The target is a YfdX family protein from Methylococcales.

Target sequence: MLTLWSKNMKNSKLKTKMALSASVMSCVLALPLTATATAEGVKSSLSITNKGSTVNNAATNAHKTKINTRKQIVKEAADAAKATQTALIALNNEQPKQAVAALQVASGNLHLLLARDPSLAMLPIDYQVQIIEGVDDLKTIKILEEELDDLVDDNYYQAARPIMDSLVDEIRVTTVYLPLATYPAAIDATAPLIDAGKFDEAKQILYAALDTFVMDEEITPLSIIRAEDKLSEAFQIEHKGDLSKQETKDKISNLVYAANENIKVAEALGYGTEDDFEALYDSMDALKKSIGTAGFKGEWAKVKKTLSAFKNKVVHPRG

Starting minibinder: MLTWQEHYSIFQKKQSKIRQAFQRLEELMSSRELKEEQEEVEDEMFEQLLKFYKEYRKKRRRRR

This is the structural model for those sequences.
Amino acid sequence: MLTLWSKNMKNSKLKTKMALSASVMSCVLALPLTATATAEGVKSSLSITNKGSTVNNAATNAHKTKINTRKQIVKEAADAAKATQTALIALNNEQPKQAVAALQVASGNLHLLLARDPSLAMLPIDYQVQIIEGVDDLKTIKILEEELDDLVDDNYYQAARPIMDSLVDEIRVTTVYLPLATYPAAIDATAPLIDAGKFDEAKQILYAALDTFVMDEEITPLSIIRAEDKLSEAFQIEHKGDLSKQETKDKISNLVYAANENIKVAEALGYGTEDDFEALYDSMDALKKSIGTAGFKGEWAKVKKTLSAFKNKVVHPRG
Amino acid sequence: MLTWQEHYSIFQKKQSKIRQAFQRLEELMSSRELKEEQEEVEDEMFEQLLKFYKEYRKKRRRRR
Repeated sequence: MLTLWSKNMKNSKLKTKMALSASVMSCVLALPLTATATAEGVKSSLSITNKGSTVNNAATNAHKTKINTRKQIVKEAADAAKATQTALIALNNEQPKQAVAALQVASGNLHLLLARDPSLAMLPIDYQVQIIEGVDDLKTIKILEEELDDLVDDNYYQAARPIMDSLVDEIRVTTVYLPLATYPAAIDATAPLIDAGKFDEAKQILYAALDTFVMDEEITPLSIIRAEDKLSEAFQIEHKGDLSKQETKDKISNLVYAANENIKVAEALGYGTEDDFEALYDSMDALKKSIGTAGFKGEWAKVKKTLSAFKNKVVHPRG
Repeated sequence: MLTWQEHYSIFQKKQSKIRQAFQRLEELMSSRELKEEQEEVEDEMFEQLLKFYKEYRKKRRRRR
């Protein structure tokens, strides 16, 4: 009884799932690489998440503050996204007049923005800042990556999930954009459908419009921030310390070593290409050789420039 | 060439999009079946990501 009844229930539920999943699987299987945002992004959401909250040093906080300096959203675009949700809710509540009123506001706001500046293509409507602390020890990273490979080889994919989550160690800034090339036309198409009583078709277009939002991510590896902090400390000691003392040179050498170990962590976690890290290691080797010489400041400046170039490349991932 | 973290970021963006689509469907028809469907879709996406990860790591090891 239970086995047969359970199979019959699952088969019926599977047919329902296949109908719903056909729409959603079309999103997954045919997807361009796009991000989706919520219309609740009308308010600027500065959400900072500290997993474990053990990393709270001056360098991390300073970088977080730079990122938190004023991400601007376009209020009219954020309001249009909210009005789309308002219209959808109104249609679900059998209130088509309220739906059309909300859509007229959204359409008017977006068309006015285009008239004022026709070059607008992607309008920021929300952003979020996250600190994601993961594993920062090279030996542990290597062990976890080997364990992940073993789990995948054995088809234990869901057991691998917590391992994959732990291999992320970054500050992530997510910006949500409304695409002006397509969004106003989608909104404009729904009013005639609502007027004709075609509410399900109108809802489908509004759902599709909300799915066209683009997420962009700016990523800064935490271990690169830690490396910069170590190098800044090394520079301060070289600048103010007594270089005739071996103790002073040893302190600088230890900090340069610690910075290099943090760069290795960023590489092990997969934050750059081999060429990216070759450039970093070459500049770090030159810096290490310059300890205690007049050339240290010059090599330190080159490392700083190379790290900044690296961060700019990682901050704007292709795709 | 994308780095691994860029590939993982793209996966997370797709996952966020799927979660939002299911959230909107849930507002129309909240049900246990819909939640189970969401979990199956997300699990399949993650399995595809991990199969790609394995091939990605193989390629890096072979290329010098």

All structures and binding outcomes here came from computation, not from experiments.

The first variant, M1I/L25Y, lowered predicted affinity. The binder's Met1 and Leu25 had only grazed the target's Thr273 and Val24, respectively, and the variant could not be placed reliably on the target. Such faint contacts did not explain the loss, and the starting design remained the running best.

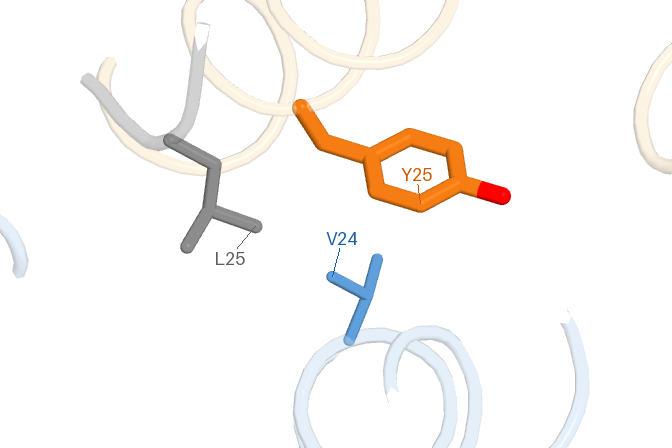
L25Y near the target's Val24, with the variant overlaid on the earlier pose, the old side chain gray, the new one orange and target residues blue. In every panel, a dashed line is a polar contact in that particular model; a bond that most other predictions lack is treated as absent in the text.

Q12R/R63A was predicted to improve binding greatly. Gln12, in the binder's first helix, had hydrogen-bonded to the target's Arg172. Arg12 lay against that residue despite their like charges and formed salt bridges with the target's Glu170 and Glu217, which plausibly outweighed the repulsion. Binder position 63 stayed at the fringe with either side chain. As the pose shifted, the binder's Lys17 gained a backbone partner in the target's Phe213, while its Arg24 lost a salt bridge. Both edits were carried forward.

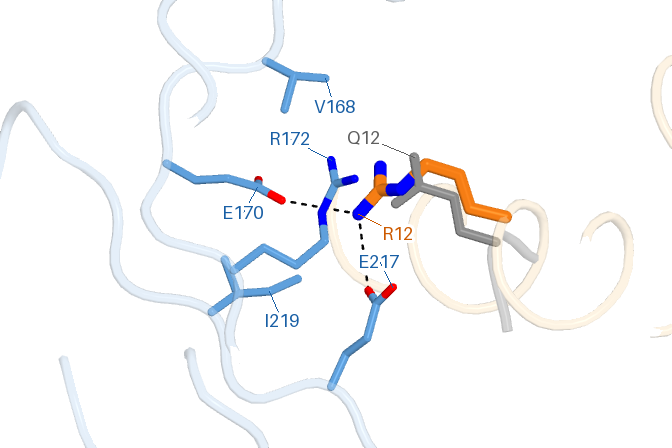
Q12R among the target's Glu170, Arg172 and Glu217.

With E6V/A21P, predicted affinity was lower than for the running best. In a shifted pose, the binder's Val6 met the target's Pro317, where Glu6 had only brushed Lys313. Binder position 21 traded the target's Val28 for Asp211. Proline lacks the backbone hydrogen a helix relies on, so it may have strained the first helix. The pair was dropped.

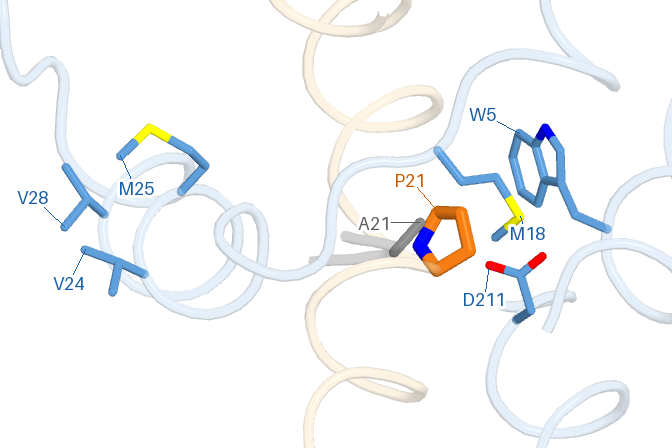
A21P with the target's Val24, Met25, Val28 and Asp211.

K17N/R24I was expected to reduce affinity. The binder's Asn17 rested against the target's Leu29, giving up Lys17's hydrogen bond to the Phe213 backbone. Its Ile24 found the target's Val24 and Val28 in place of Cys27, Leu31 and Tyr207. The binder also moved, separating its Arg12 from the target's Glu217 and Arg172. Those lost polar links may have mattered, and neither edit was kept.

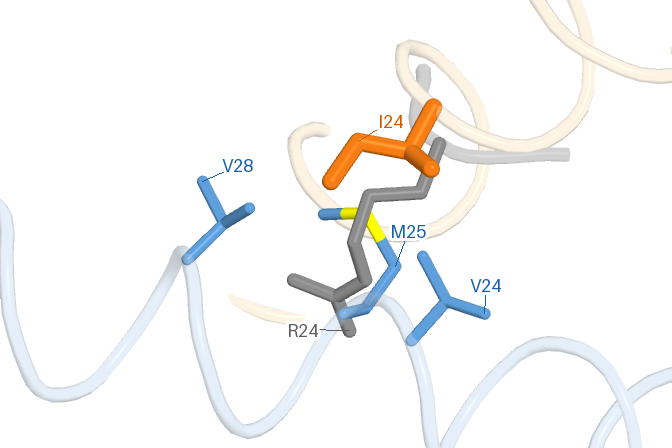
R24I beside the target's Val24, Met25 and Val28, with the old binder overlaid on the new pose.

The single edit F46W raised predicted affinity. In the binder's second helix, Trp46 lay against the target's Arg161 and Met164, just as Phe46 had. Its larger ring probably covered those long side chains more fully. Elsewhere, the binder's Asp43 gained a hydrogen bond to the target's Gln158, and its Arg61 lost a salt bridge to Asp149. This became the running best.

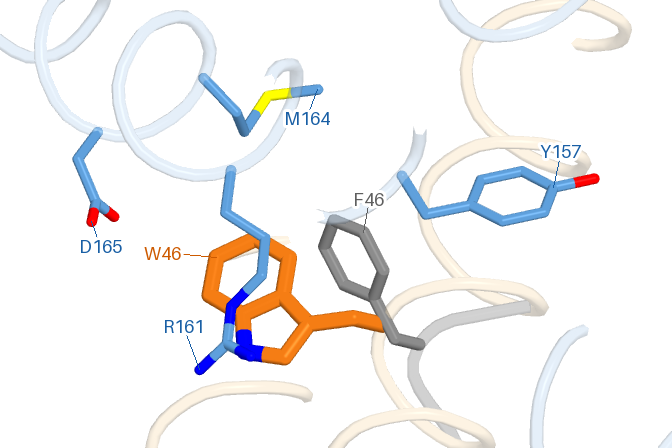
F46W next to the target's Tyr157, Arg161, Met164 and Asp165.

Q23S/Y53R was predicted to impair binding severely. The binder's Gln23 had had no consistent partner, whereas its Tyr53 had leaned on the target's Leu148 and Met164. The variant had no dependable bound structure to show what either new side chain did, and it was set aside.

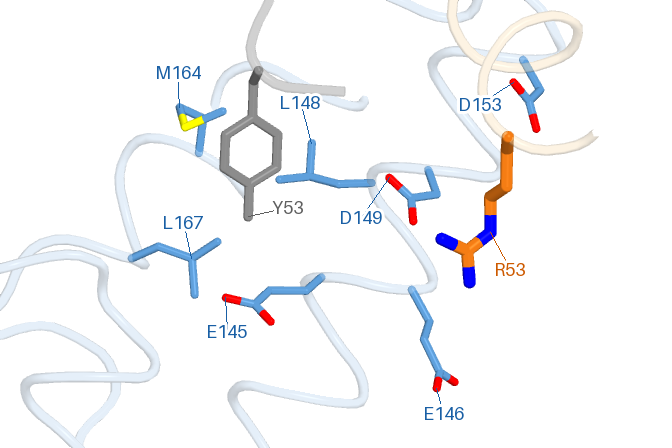
Y53R near the target's Leu148, Asp149 and Met164, with the variant overlaid on the earlier pose.

Predicted affinity fell with R24D. In the running best, the binder's Arg24 touched the target's Leu31 and Tyr207 and again formed a salt bridge with Asp211. Asp24 kept only Tyr207, in an altered pose. A short, negative side chain likely suited neither the greasy leucine nor the nearby acid, so arginine stayed.

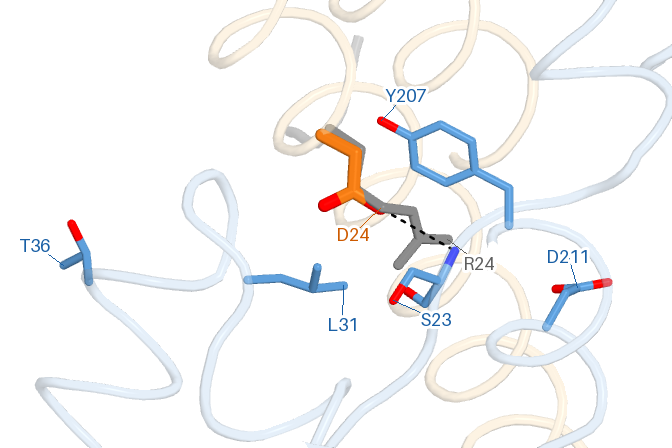
R24D with the target's Leu31, Tyr207 and Asp211.

F11M was expected to reduce affinity sharply. The binder's Phe11 had only skimmed the target's Trp5, and Met11 had no lasting partner. The pose moved, breaking contacts from the binder's Lys13 to the target's Asp216 and from Asp43 to Gln158. The ring's own contact hardly explained so large an effect, though it may have supported the binder's fold. Phenylalanine was retained.

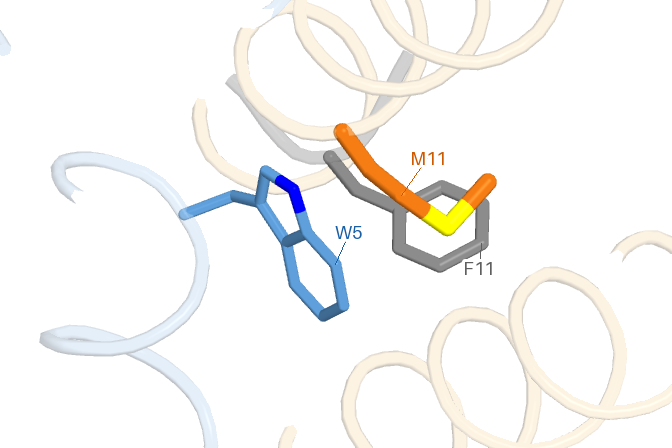
F11M near the target's Trp5.

For L50K, predicted affinity was much lower. Leu50, in the binder's second helix, had nestled among the target's Tyr157, Ala160 and Met164. With lysine, no convincing complex emerged, presumably because burying a charge in that nonpolar patch was costly. The running best was unchanged.

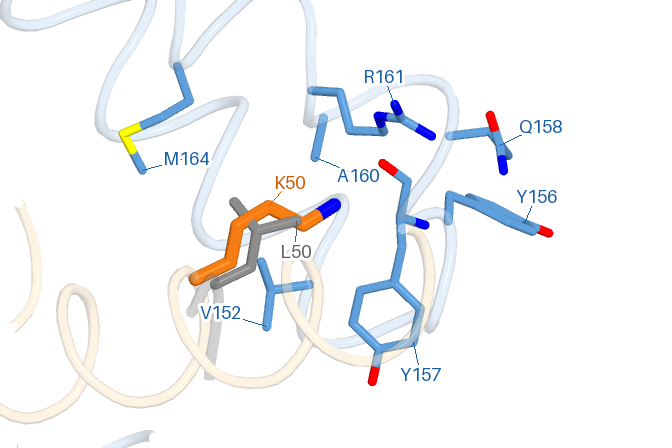
L50K by the target's Tyr157, Ala160 and Met164, with the variant overlaid on the earlier pose.

E40A/W46Q was predicted to impair binding badly. It removed the salt bridge from the binder's Glu40 to the target's Lys13, along with the ring covering the target's Arg161 and Met164, and left the binder's placement uncertain. Glutamine was probably a poor substitute for a broad aromatic surface, but either edit could have contributed. Both were discarded.

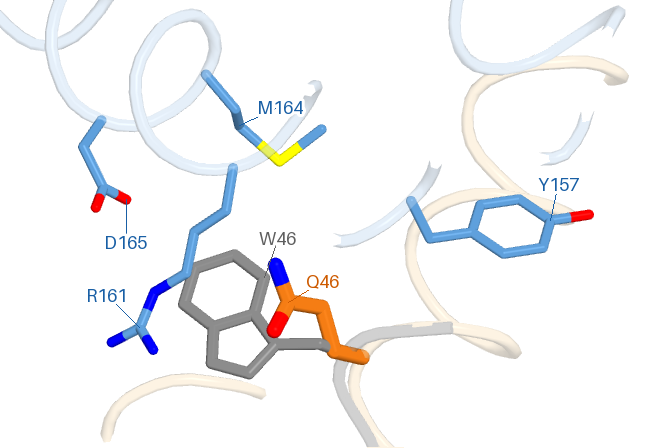
W46Q with the target's Tyr157, Arg161, Met164 and Asp165.

A large drop in predicted affinity followed E40H/Y53V/K54S. The binder's Glu40 and Lys54 had formed salt bridges with the target's Lys13 and Asp153, and its Tyr53 had reached Leu148 and Met164. No trustworthy pose remained. Losing two charge pairs and shortening a contacting side chain was plausibly too much at once, and none of the edits survived.

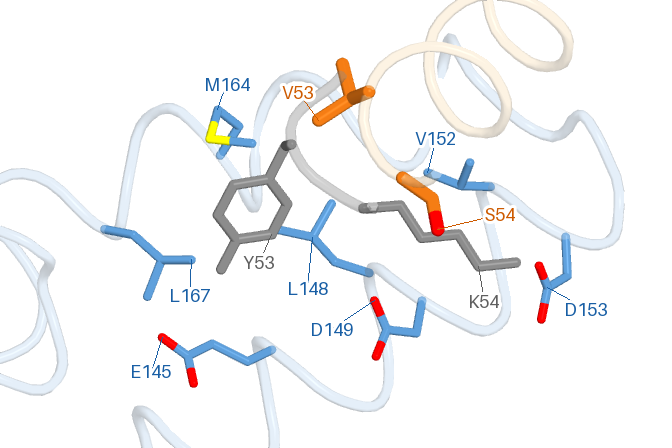
Y53V and K54S near the target's Leu148, Asp153 and Met164, with the variant overlaid on the earlier pose.

Y8R/Y53K was expected to reduce affinity greatly. The binder's Tyr8 had done two jobs, setting its ring against the target's Met164 and Val168 while hydrogen-bonding to Asp165. Its Tyr53 had also touched Met164. The variant found no reliable position, perhaps because both rings around that methionine gave way to charges together. It was not kept.

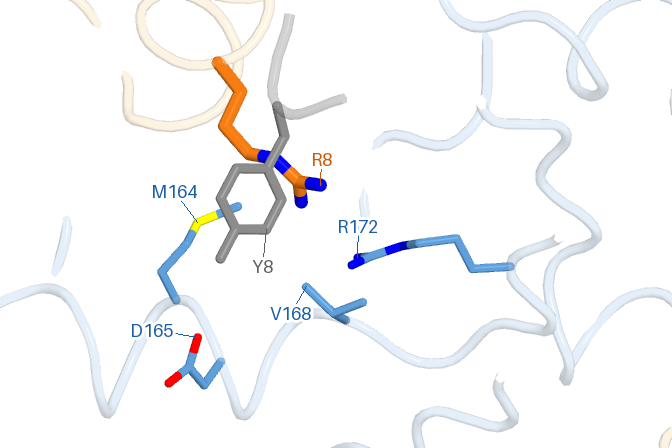
Y8R among the target's Met164, Asp165, Val168 and Arg172.

R24I/E27Q was predicted to improve binding. The binder's Ile24 gave up arginine's salt bridge to the target's Asp211 and settled against Val28 and Leu31, a natural match for a nonpolar side chain. In the shifted pose, binder position 27 brushed the target's Gln85 instead of Leu31 and Pro32. R24I had lowered predicted affinity alongside K17N, so its value may have depended on the surrounding sequence. This variant became the running best.

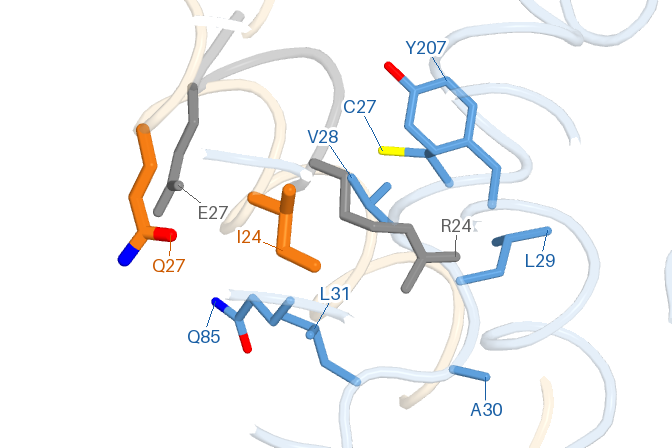
R24I and E27Q with the target's Val28, Leu31, Gln85 and Tyr207.

With S16W/Q20K/Y53R, predicted affinity was higher. The binder's Ser16 had scarcely reached the target's Met215, but Trp16 spread across the hydrophobic Val176, Phe213 and Met215. Its Lys20 only grazed the target's Leu31, where Gln20 had rested on Leu33. Arg53 preserved tyrosine's contacts with the target's Leu148 and Met164 and added a salt bridge to Asp149, so arginine could fit here despite the outcome of Q23S/Y53R. The pose shifted, and the binder's Lys13 paired with the target's Asp216. Tryptophan's added surface was a plausible source of the gain, though no variant isolated it. All three edits were kept.

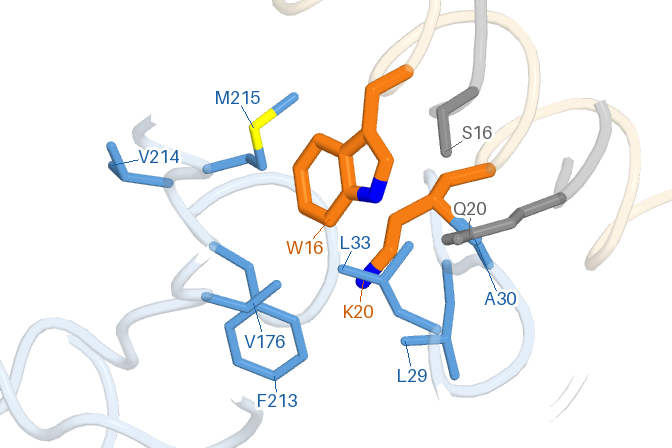
S16W and Q20K with the target's Leu33, Val176, Phe213 and Met215.

That variant was the overall best, with a confidently modelled interface and far higher predicted affinity than the start. It carried Q12R/S16W/Q20K/R24I/E27Q/F46W/Y53R/R63A.

Final sequence: MLTWQEHYSIFRKKQWKIRKAFQILEQLMSSRELKEEQEEVEDEMWEQLLKFRKEYRKKRRRAR

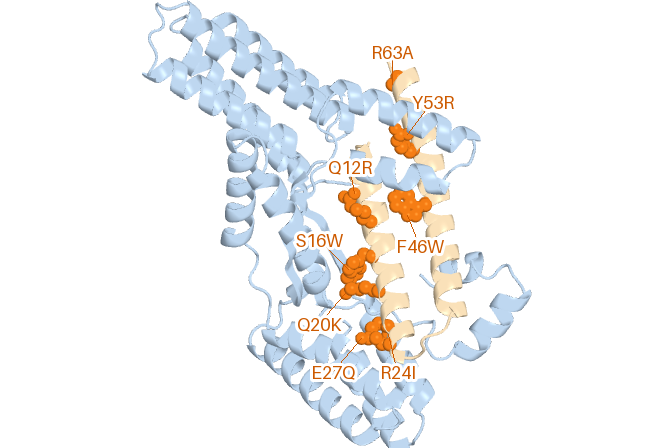
The final complex, with the target pale blue, the binder pale orange and side chains that differ from the start as orange spheres.

For this target, the predictions favor a nonpolar cover around its Met164, bordered by matching charges. On the binder, that means tryptophan at 46, leucine at 50, tyrosine at 8 and a long side chain at 53, either tyrosine or, in the final context, arginine. The binder's Asp43 complements the target's Arg161, while its Lys54 and Arg57 meet the acidic run of Glu145, Asp149 and Asp153.

Along the binder's first helix, the predictions favor arginine at 12 for the target's Glu170 and Glu217, and a large aromatic at 16 for Val176, Phe213 and Met215, although both arrived with other edits. They also favor keeping the binder's Phe11 and Lys17, with Ile24 facing the target's nonpolar residues near Leu29. They argue against lysine at 50, aspartate at 24 and methionine at 11 and, less certainly, against proline within the helix or giving up the rings at 8 and 46.